Substitutions in a minibinder against an Ignavibacteria T9SS C-terminal target domain-containing protein

The starting design was an 83-residue helical minibinder, seated through its second and third helices against a T9SS C-terminal target domain-containing protein from Ignavibacteria. All structures and changes in binding described here were computed, not measured.

Target sequence: MQFEFALEQNYPNPFNPVTTINFTLPNVGTTHELSQQAKLTVYNLLGQEVRTLVNEAKPAGSYQIQFDASDLPSGIYFYSLTYGNHIQTRKLALLK

Starting binder sequence: RRSKEEAKEYIKELDKAFEEAADDFKEYVAKGDEERAEEAHERLKGLFEAYEEIIEEHPEFAEEILEKMEDYSLEIIMAILSR

Structure prediction before any mutation:
């Protein structure tokens, strides 16, 4: 099974206070059993990390996680996914 | 409290200072100069606080200022992730 790197827009967005983030990690080489470090991090407007949602080795595949921002103030945040040499960042809006 | 015209001029000054601090931050992150990068980041923090003060005094500028802060924040995050 072949997977391509993708970070999806969170849903719902805007959100209050829980949103879902779907992402896909690509194959490492020719085998689905290989893993690389996956990191999915949420940043505030100052570029400071306010949450780490994923920080572990993961094989290729499709993943879904929930982000609960009940402890954060309303505003704009960024979430970034890194996996090997792949990087993608998206914006999310918390409206309490 | 400053007037609307004084705020417009201050925003121009803040924009220039922010661009310089953001450029410094990106340069020092790329070079691995953590001390200089942290100094530039503290300058950016101070500038964000100044922008927020203007938004409090003159909410009519909020959309413009927030859009700039978001654009700069993304540049900063991508610089960190690309080192």
């Amino acid at each position: 099974m072949q997977f391509e790197f993708a970070l999806e827009q969170n849903y719902p967005n805007p959100f209050n206070p829980v949103t879902t983030i779907n992402f896909t990690l690509p194959n490492v080489g020719t085998t689905h059993e290989l893993s690389q470090q996956a990191k999915l991090t949420v940043y505030n407007l100052l570029g400071q990390e306010v949450r780490t949602l994923v920080n572990e080795a993961k094989p290729a595949g499709s993943y879904q996680i929930q982000f609960d921002a009940s402890d954060l103030p309303s505003g704009i945040y960024f979430y970034s996914l890194t996996y090997g040499n792949h990087i993608q960042t998206r914006k999310l809006a918390l409206l309490k | 409290r400053r007037s609307k015209e004084e705020a417009k001029e201050y925003i121009k000054e803040l924009d220039k200072a922010f661009e310089e601090a953001a450029d410094d931050f990106k340069e020092y992150v790329a070079k691995g100069d953590e001390e200089r990068a942290e100094e530039a980041h503290e300058r950016l923090k101070g500038l964000f606080e100044a922008y927020e003060e203007i938004i409090e005094e003159h909410p009519e500028f909020a959309e413009e200022i927030l859009e700039k802060m978001e654009d700069y924040s993304l540049e900063i995050i991508m610089a960190i992730l690309s080192r």

On binder helix 2, H41, K45 and F48 gathered around L45 and L46 in a target loop. Helix 3 met the same loop through S73 and crossed the adjoining strands, where L74, I77, M78 and L81 covered a largely hydrophobic patch including target Y43, F78 and I87. Binder E70 formed a salt bridge with target K91. Each design was compared with the reference, the best design up to that point. Residues belong to the binder unless marked as the target's.

Design 1. K45N+F48K+L74F+I80L was applied to the starting design. K45 had rested against target L46, F48 against target L45 and L46, and L74 against target F78 and T89, while I80 grazed target G47. After these substitutions, the binder was predicted to bind more loosely. K48 kept target L46 but lost target L45, which M69 now reached; the other substituted positions kept their partners. Placing a charge beside the target's leucines may have been costly, although its effect was not isolated.

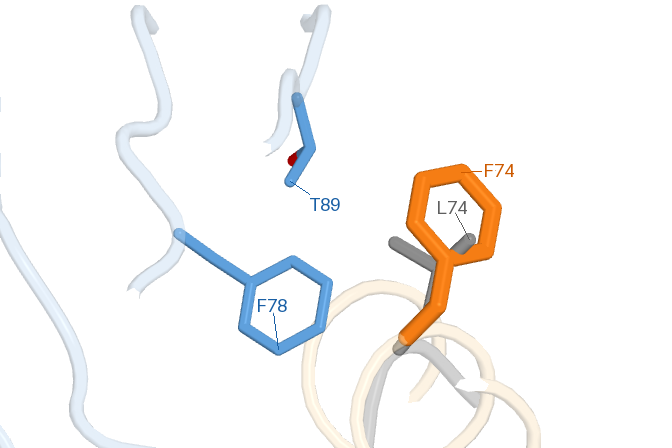
L74F beside target F78 and T89, with the old side chain gray, the new one orange and target residues blue, as in all close-ups. Throughout, dashed lines are the polar contacts of just the one model drawn; the text counts only contacts that most of the models share.

Design 2. In K4R+E5M+A50G+M78A, only M78 had held a steady contact, with target I87. In a word, the predicted binding was better. None of the new residues touched the target consistently, but E70 gained a contact with target F78. The methionine was evidently dispensable, and its removal may have let helix 3 settle differently, though the other substitutions could equally have contributed. This design became the reference.

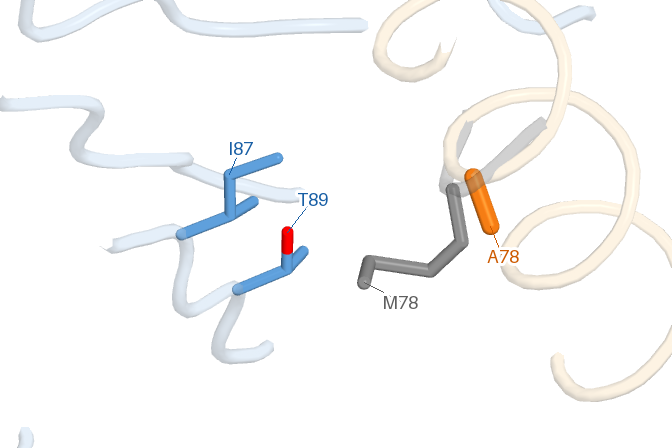
M78A, shown with target I87 and T89.

Design 3. E70Q+L81Y altered both ends of the contact face of helix 3. E70 had lain against target I76 and F78 while pairing with target K91, and L81 had touched target I87. Against the reference, the predicted advantage lay with the reference, by a wide margin. The variant could not be placed reliably on the target. Glutamine lacks the charge needed for a salt bridge and tyrosine is bulkier than leucine, so either could have been responsible.

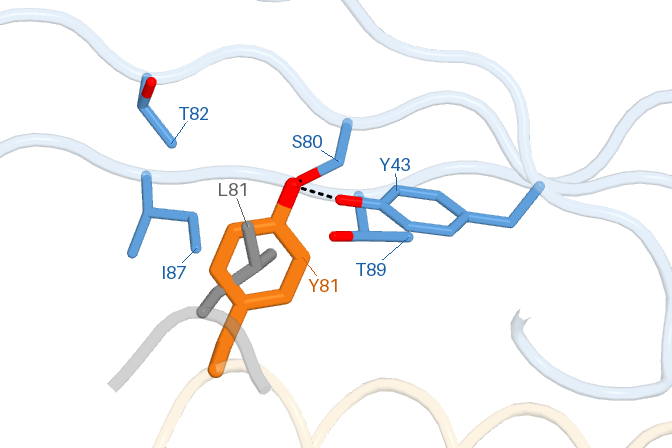
L81Y, shown with target Y43, S80, T82, I87 and T89.

Design 4. E42A+I80K replaced a helix 2 glutamate with no regular target partner and the isoleucine that grazed target G47. Following this change, the binder was expected to bind about as strongly as before. K80 formed a hydrogen bond to the backbone of target G47, and H41 gained a contact with target Q48. These additions brought no net benefit, perhaps because an exposed hydrogen bond competes with water. The reference was retained.

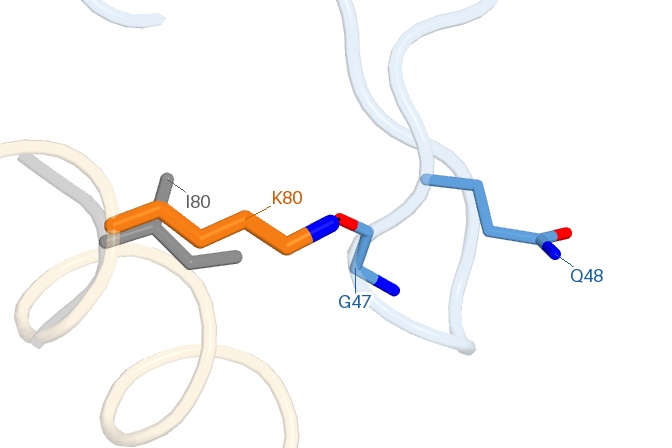
I80K, shown with target G47 and Q48.

Design 5. F18I+E75G changed one residue in helix 1 and one in helix 3, neither in sustained contact with the target. After these substitutions, the model indicated tighter binding. The new residues also stayed off the target, but M69 came to rest against target L45. A small shift in helix packing might have brought it there; the contacts gave no direct explanation. Both substitutions were carried into the new reference.

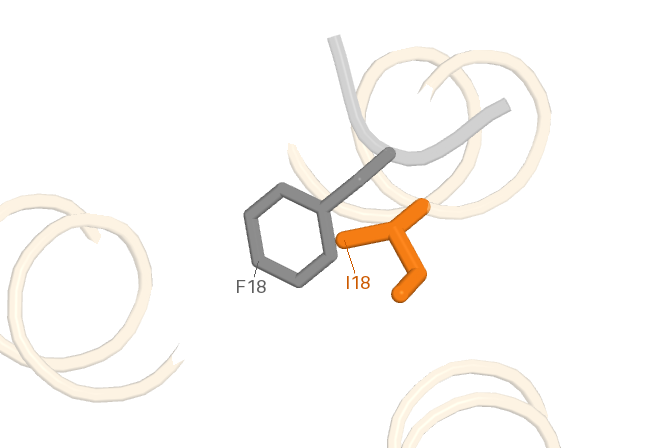
F18I, with no target residue near enough to be drawn.

Design 6. F48I+E70Y removed the aromatic ring beside target L46 and the glutamate that touched target F78 and paired with target K91. The computed outcome was, in short, much worse. No dependable binding arrangement emerged. As in design 3, the negative charge facing target K91 was gone, which suggested that the salt bridge mattered, although the smaller side chain at position 48 may also have contributed.

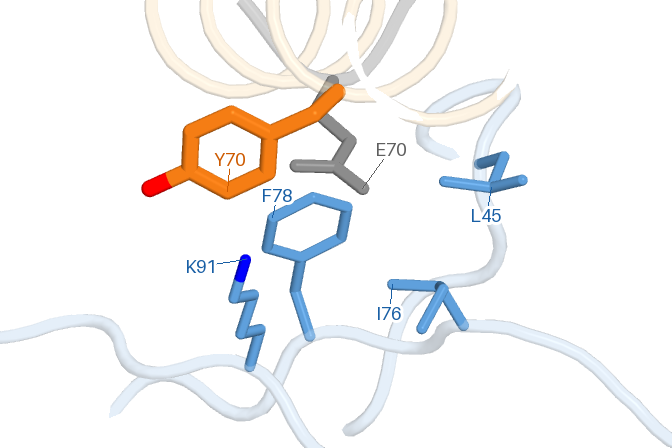
E70Y, shown with target L45, I76, F78 and K91.

Design 7. H41T+E70Y+L74W+I77F spanned both contact helices. H41 had hydrogen-bonded to the backbone of target L46, and E70 had paired with target K91. E70, L74 and I77 had all touched target F78, with I77 also reaching target Y43 and G47. In predicted binding, the comparison strongly favored the reference. The position of the variant on the target was uncertain. Three aromatic side chains probably crowded target F78, while the salt bridge was lost and threonine may have been too short to reach the loop.

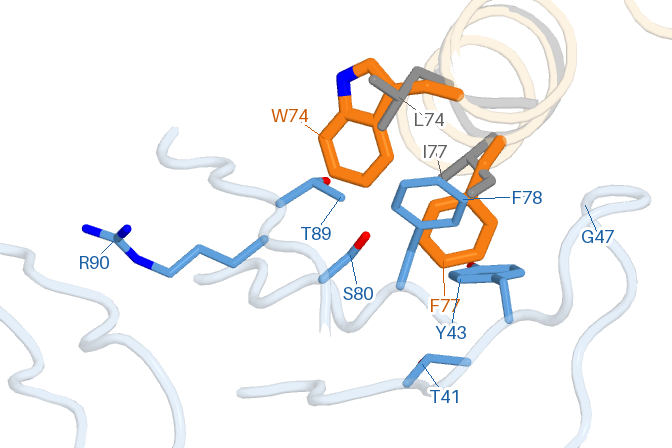
I77F and L74W, overlaid on the earlier design's pose, with target T41, Y43, G47, F78, S80, T89 and R90.

Design 8. L47G+I80K combined a helix 2 position that made no lasting target contact with the isoleucine that brushed target Y43 and G47. Following these substitutions, the binder was predicted to bind more strongly. As in design 4, K80 bonded to the backbone of target G47 and H41 reached target Q48. This time S73, already bonded to the backbone of target L45, added hydrogen bonds to the backbone of target N44 and G47. Because I80K had been neutral alongside E42A, the gain may have depended on L47G or the substitutions of design 5 letting the loop seat more closely. This design became the reference.

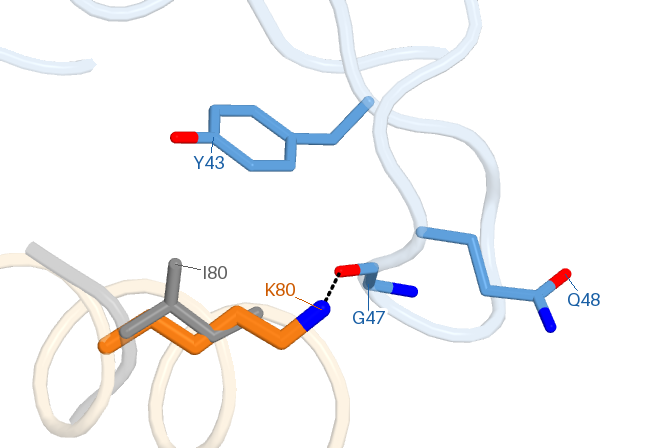
I80K, shown with target Y43, G47 and Q48.

Design 9. S73L+K80Y replaced both helix 3 residues that bonded to the target loop: S73 to the backbone of target N44, L45 and G47, and K80 to that of target G47. After this change, the binder was expected to bind far more loosely. The model found no trustworthy placement for it. Leucine has no hydroxyl and needs more room than serine, so it probably could not sit against the loop, though the tyrosine could have shared the blame.

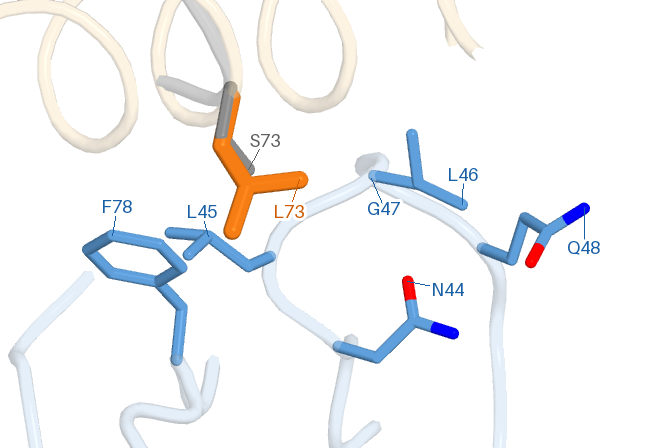
S73L, overlaid on the earlier design's pose, with target N44, L45, L46, G47, Q48 and F78.

Design 10. H41K+F48Y changed the histidine that bonded to the backbone of target L46 and touched target Q48, and the phenylalanine beside target L46. Summed up briefly, the predicted binding was much worse. K41 only skimmed its former partners, and S73 lost its bonds to target N44 and G47. Y48 touched target L45 and L46, and binder L44 reached target L46. These added nonpolar contacts apparently did not make up for the lost hydrogen bonds.

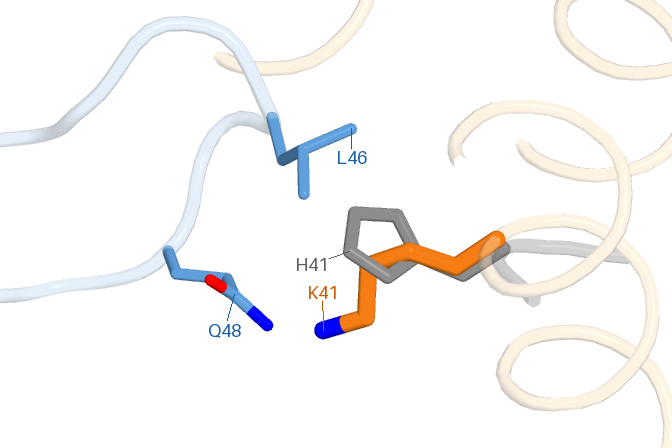
H41K, shown with target L46 and Q48.

Design 11. H41E+L66M exchanged the same histidine, together with a helix 3 leucine in marginal contact with target L45. Between variant and reference, the computed advantage went to the reference. E41 made only glancing contact with target L46 and Q48, and S73 again lost its bonds to target N44 and G47. M66 brushed target L45 and I76, and F48 gained target L45. Neither lysine nor glutamate had kept the bond to target L46, suggesting that the reach and geometry of the histidine ring suited this spot.

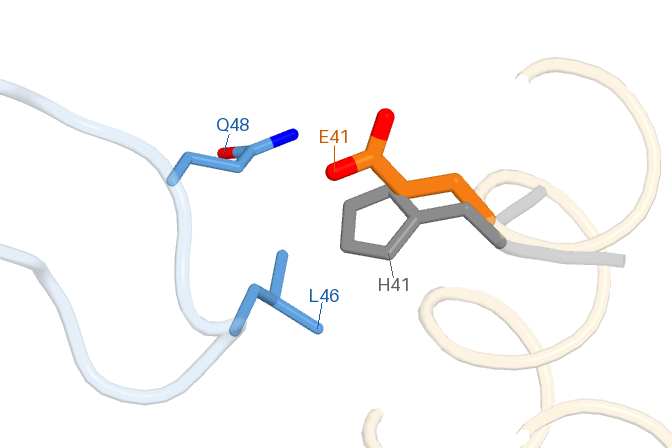
H41E, shown with target L46 and Q48.

Design 12. F48I+L74W shrank the residue against target L46 and enlarged the one against target F78. Following these substitutions, modelled binding was far weaker. I48 still touched target L46, and W74 spread across target F78, T89 and R90. However, H41 lost target Q48, and S73 lost its bonds to target N44 and G47. The tryptophan may have propped the binder away from the loop, although F48I could also have loosened the fit.

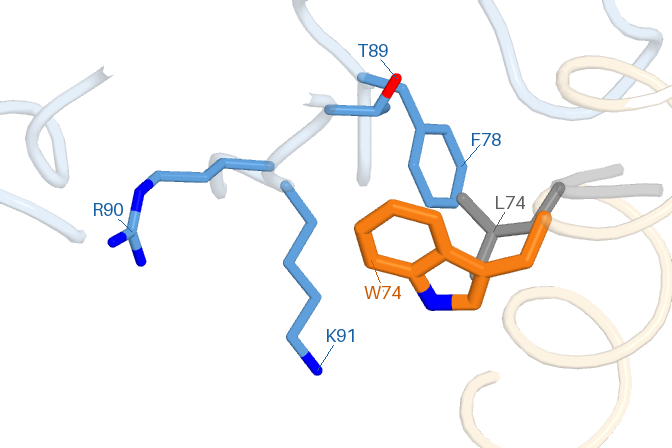
L74W, shown with target F78, T89, R90 and K91.

Design 13. H41K+I77K placed lysines at the histidine bonded to target L46 and at the isoleucine nestled among target Y43, G47 and F78. After this change, the binder was predicted to bind much more loosely. Its docking could not be established. H41K had still allowed a defined complex in design 10, so burying a charge between the target's aromatic rings was a plausible further cost.

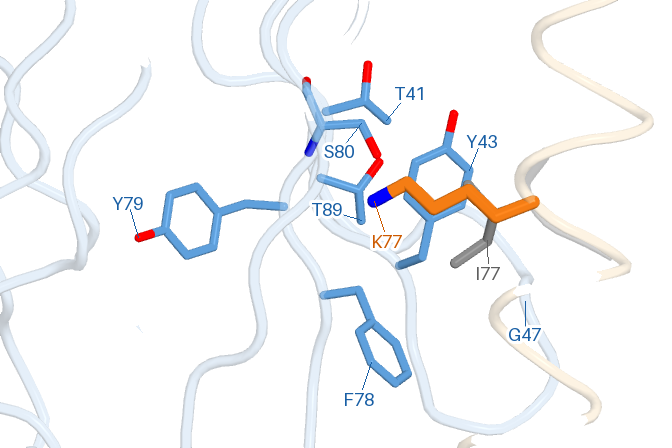
I77K, overlaid on the earlier design's pose, with target T41, Y43, G47, F78, Y79, S80 and T89.

Design 14. L66Y+M69Q+E70Q+L81F lay entirely in helix 3. L66 had grazed target L45, M69 had leaned on it, E70 had paired with target K91, and L81 had touched target T82 and I87. The prediction, put simply, was far worse. Y66 had no steady partner, Q69 kept target L45, and F81 additionally reached target S80. Q70 held target K91 through a hydrogen bond in place of the salt bridge, and the S73 bonds to target N44 and G47 disappeared. The lost charge pairing was a likely contributor, consistent with the other designs lacking E70.

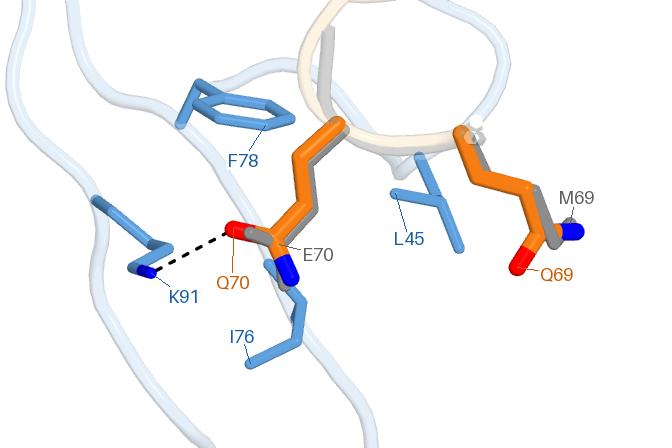
E70Q and M69Q, shown with target L45, I76, F78 and K91.

Design 15. E39R+I77L reversed a helix 2 charge with no steady target partner and replaced the isoleucine touching target Y43, G47 and F78 with its isomer. Set against the reference, the variant was at a large predicted disadvantage. R39 stayed off the target, and L77 kept only target Y43. F48 gained target L45, but S73 lost its bonds to target N44 and G47. Position 77 therefore seemed to need the branching of isoleucine as well as its hydrophobicity, although an indirect effect of E39R was not excluded.

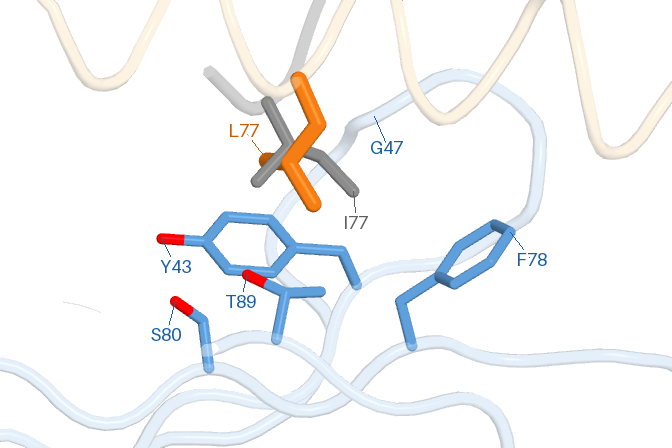
I77L, shown with target Y43, G47, F78, S80 and T89.

Design 16. L66D+L81K put charges in place of the leucine that brushed target L45 and the leucine against target T82 and I87. Following these substitutions, the binder was expected to bind far more weakly. D66 made no sustained contact, while K81 touched target S80 and I87 and hydrogen-bonded to target T82. S73 once more lost its bonds to target N44 and G47. The new polar contact probably did not repay the cost of bringing charges next to nonpolar surface.

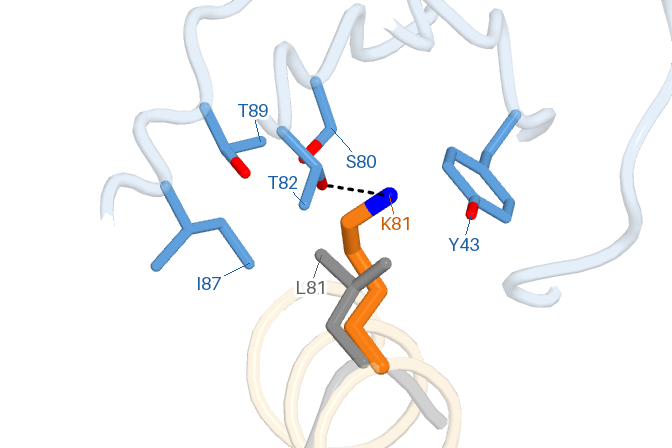
L81K, shown with target Y43, S80, T82, I87 and T89.

The best design overall was design 8, which carried K4R+E5M+F18I+L47G+A50G+E75G+M78A+I80K. It was predicted to bind far better than the starting design, with a confidently modelled interface.

Final binder sequence: RRSRMEAKEYIKELDKAIEEAADDFKEYVAKGDEERAEEAHERLKGGFEGYEEIIEEHPEFAEEILEKMEDYSLGIIAAKLSR

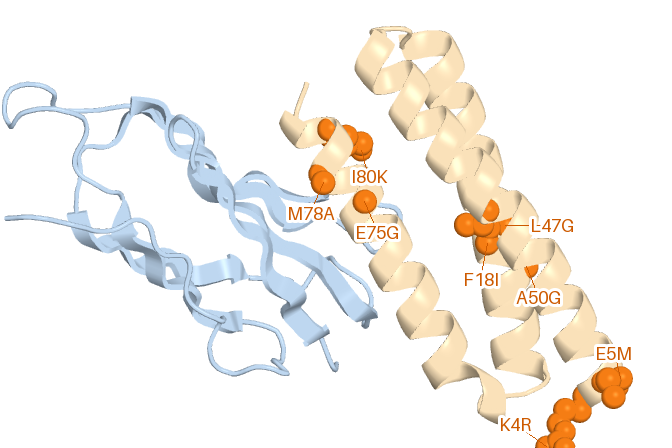
The final complex, with the target pale blue, the binder pale orange and side chains differing from the start as orange spheres.

The predictions favored a binder that gripped the backbone of the target loop from N44 to G47 with histidine at position 41 and a small hydroxyl-bearing serine at 73. Lysine at 80 added a hydrogen bond, though its own benefit was uncertain. Nonpolar F48 and M69, with K45 alongside, covered target L45 and L46. Across the strands, the preferred side chains were aliphatic and moderate in size: L74 on target F78, I77 between target Y43 and F78, and L81 on target T82 and I87. Glutamate at 70 supplied the counter-charge to target K91.

The predictions disfavored removing that charge, replacing H41 or S73, changing the shape of I77, and adding aromatic bulk or charge over the hydrophobic patch, even where new contacts formed. Because substitutions were always combined, these preferences remained inferences. The predicted gains came from designs that left the central contact residues intact and changed positions at the edge of the interface or away from it.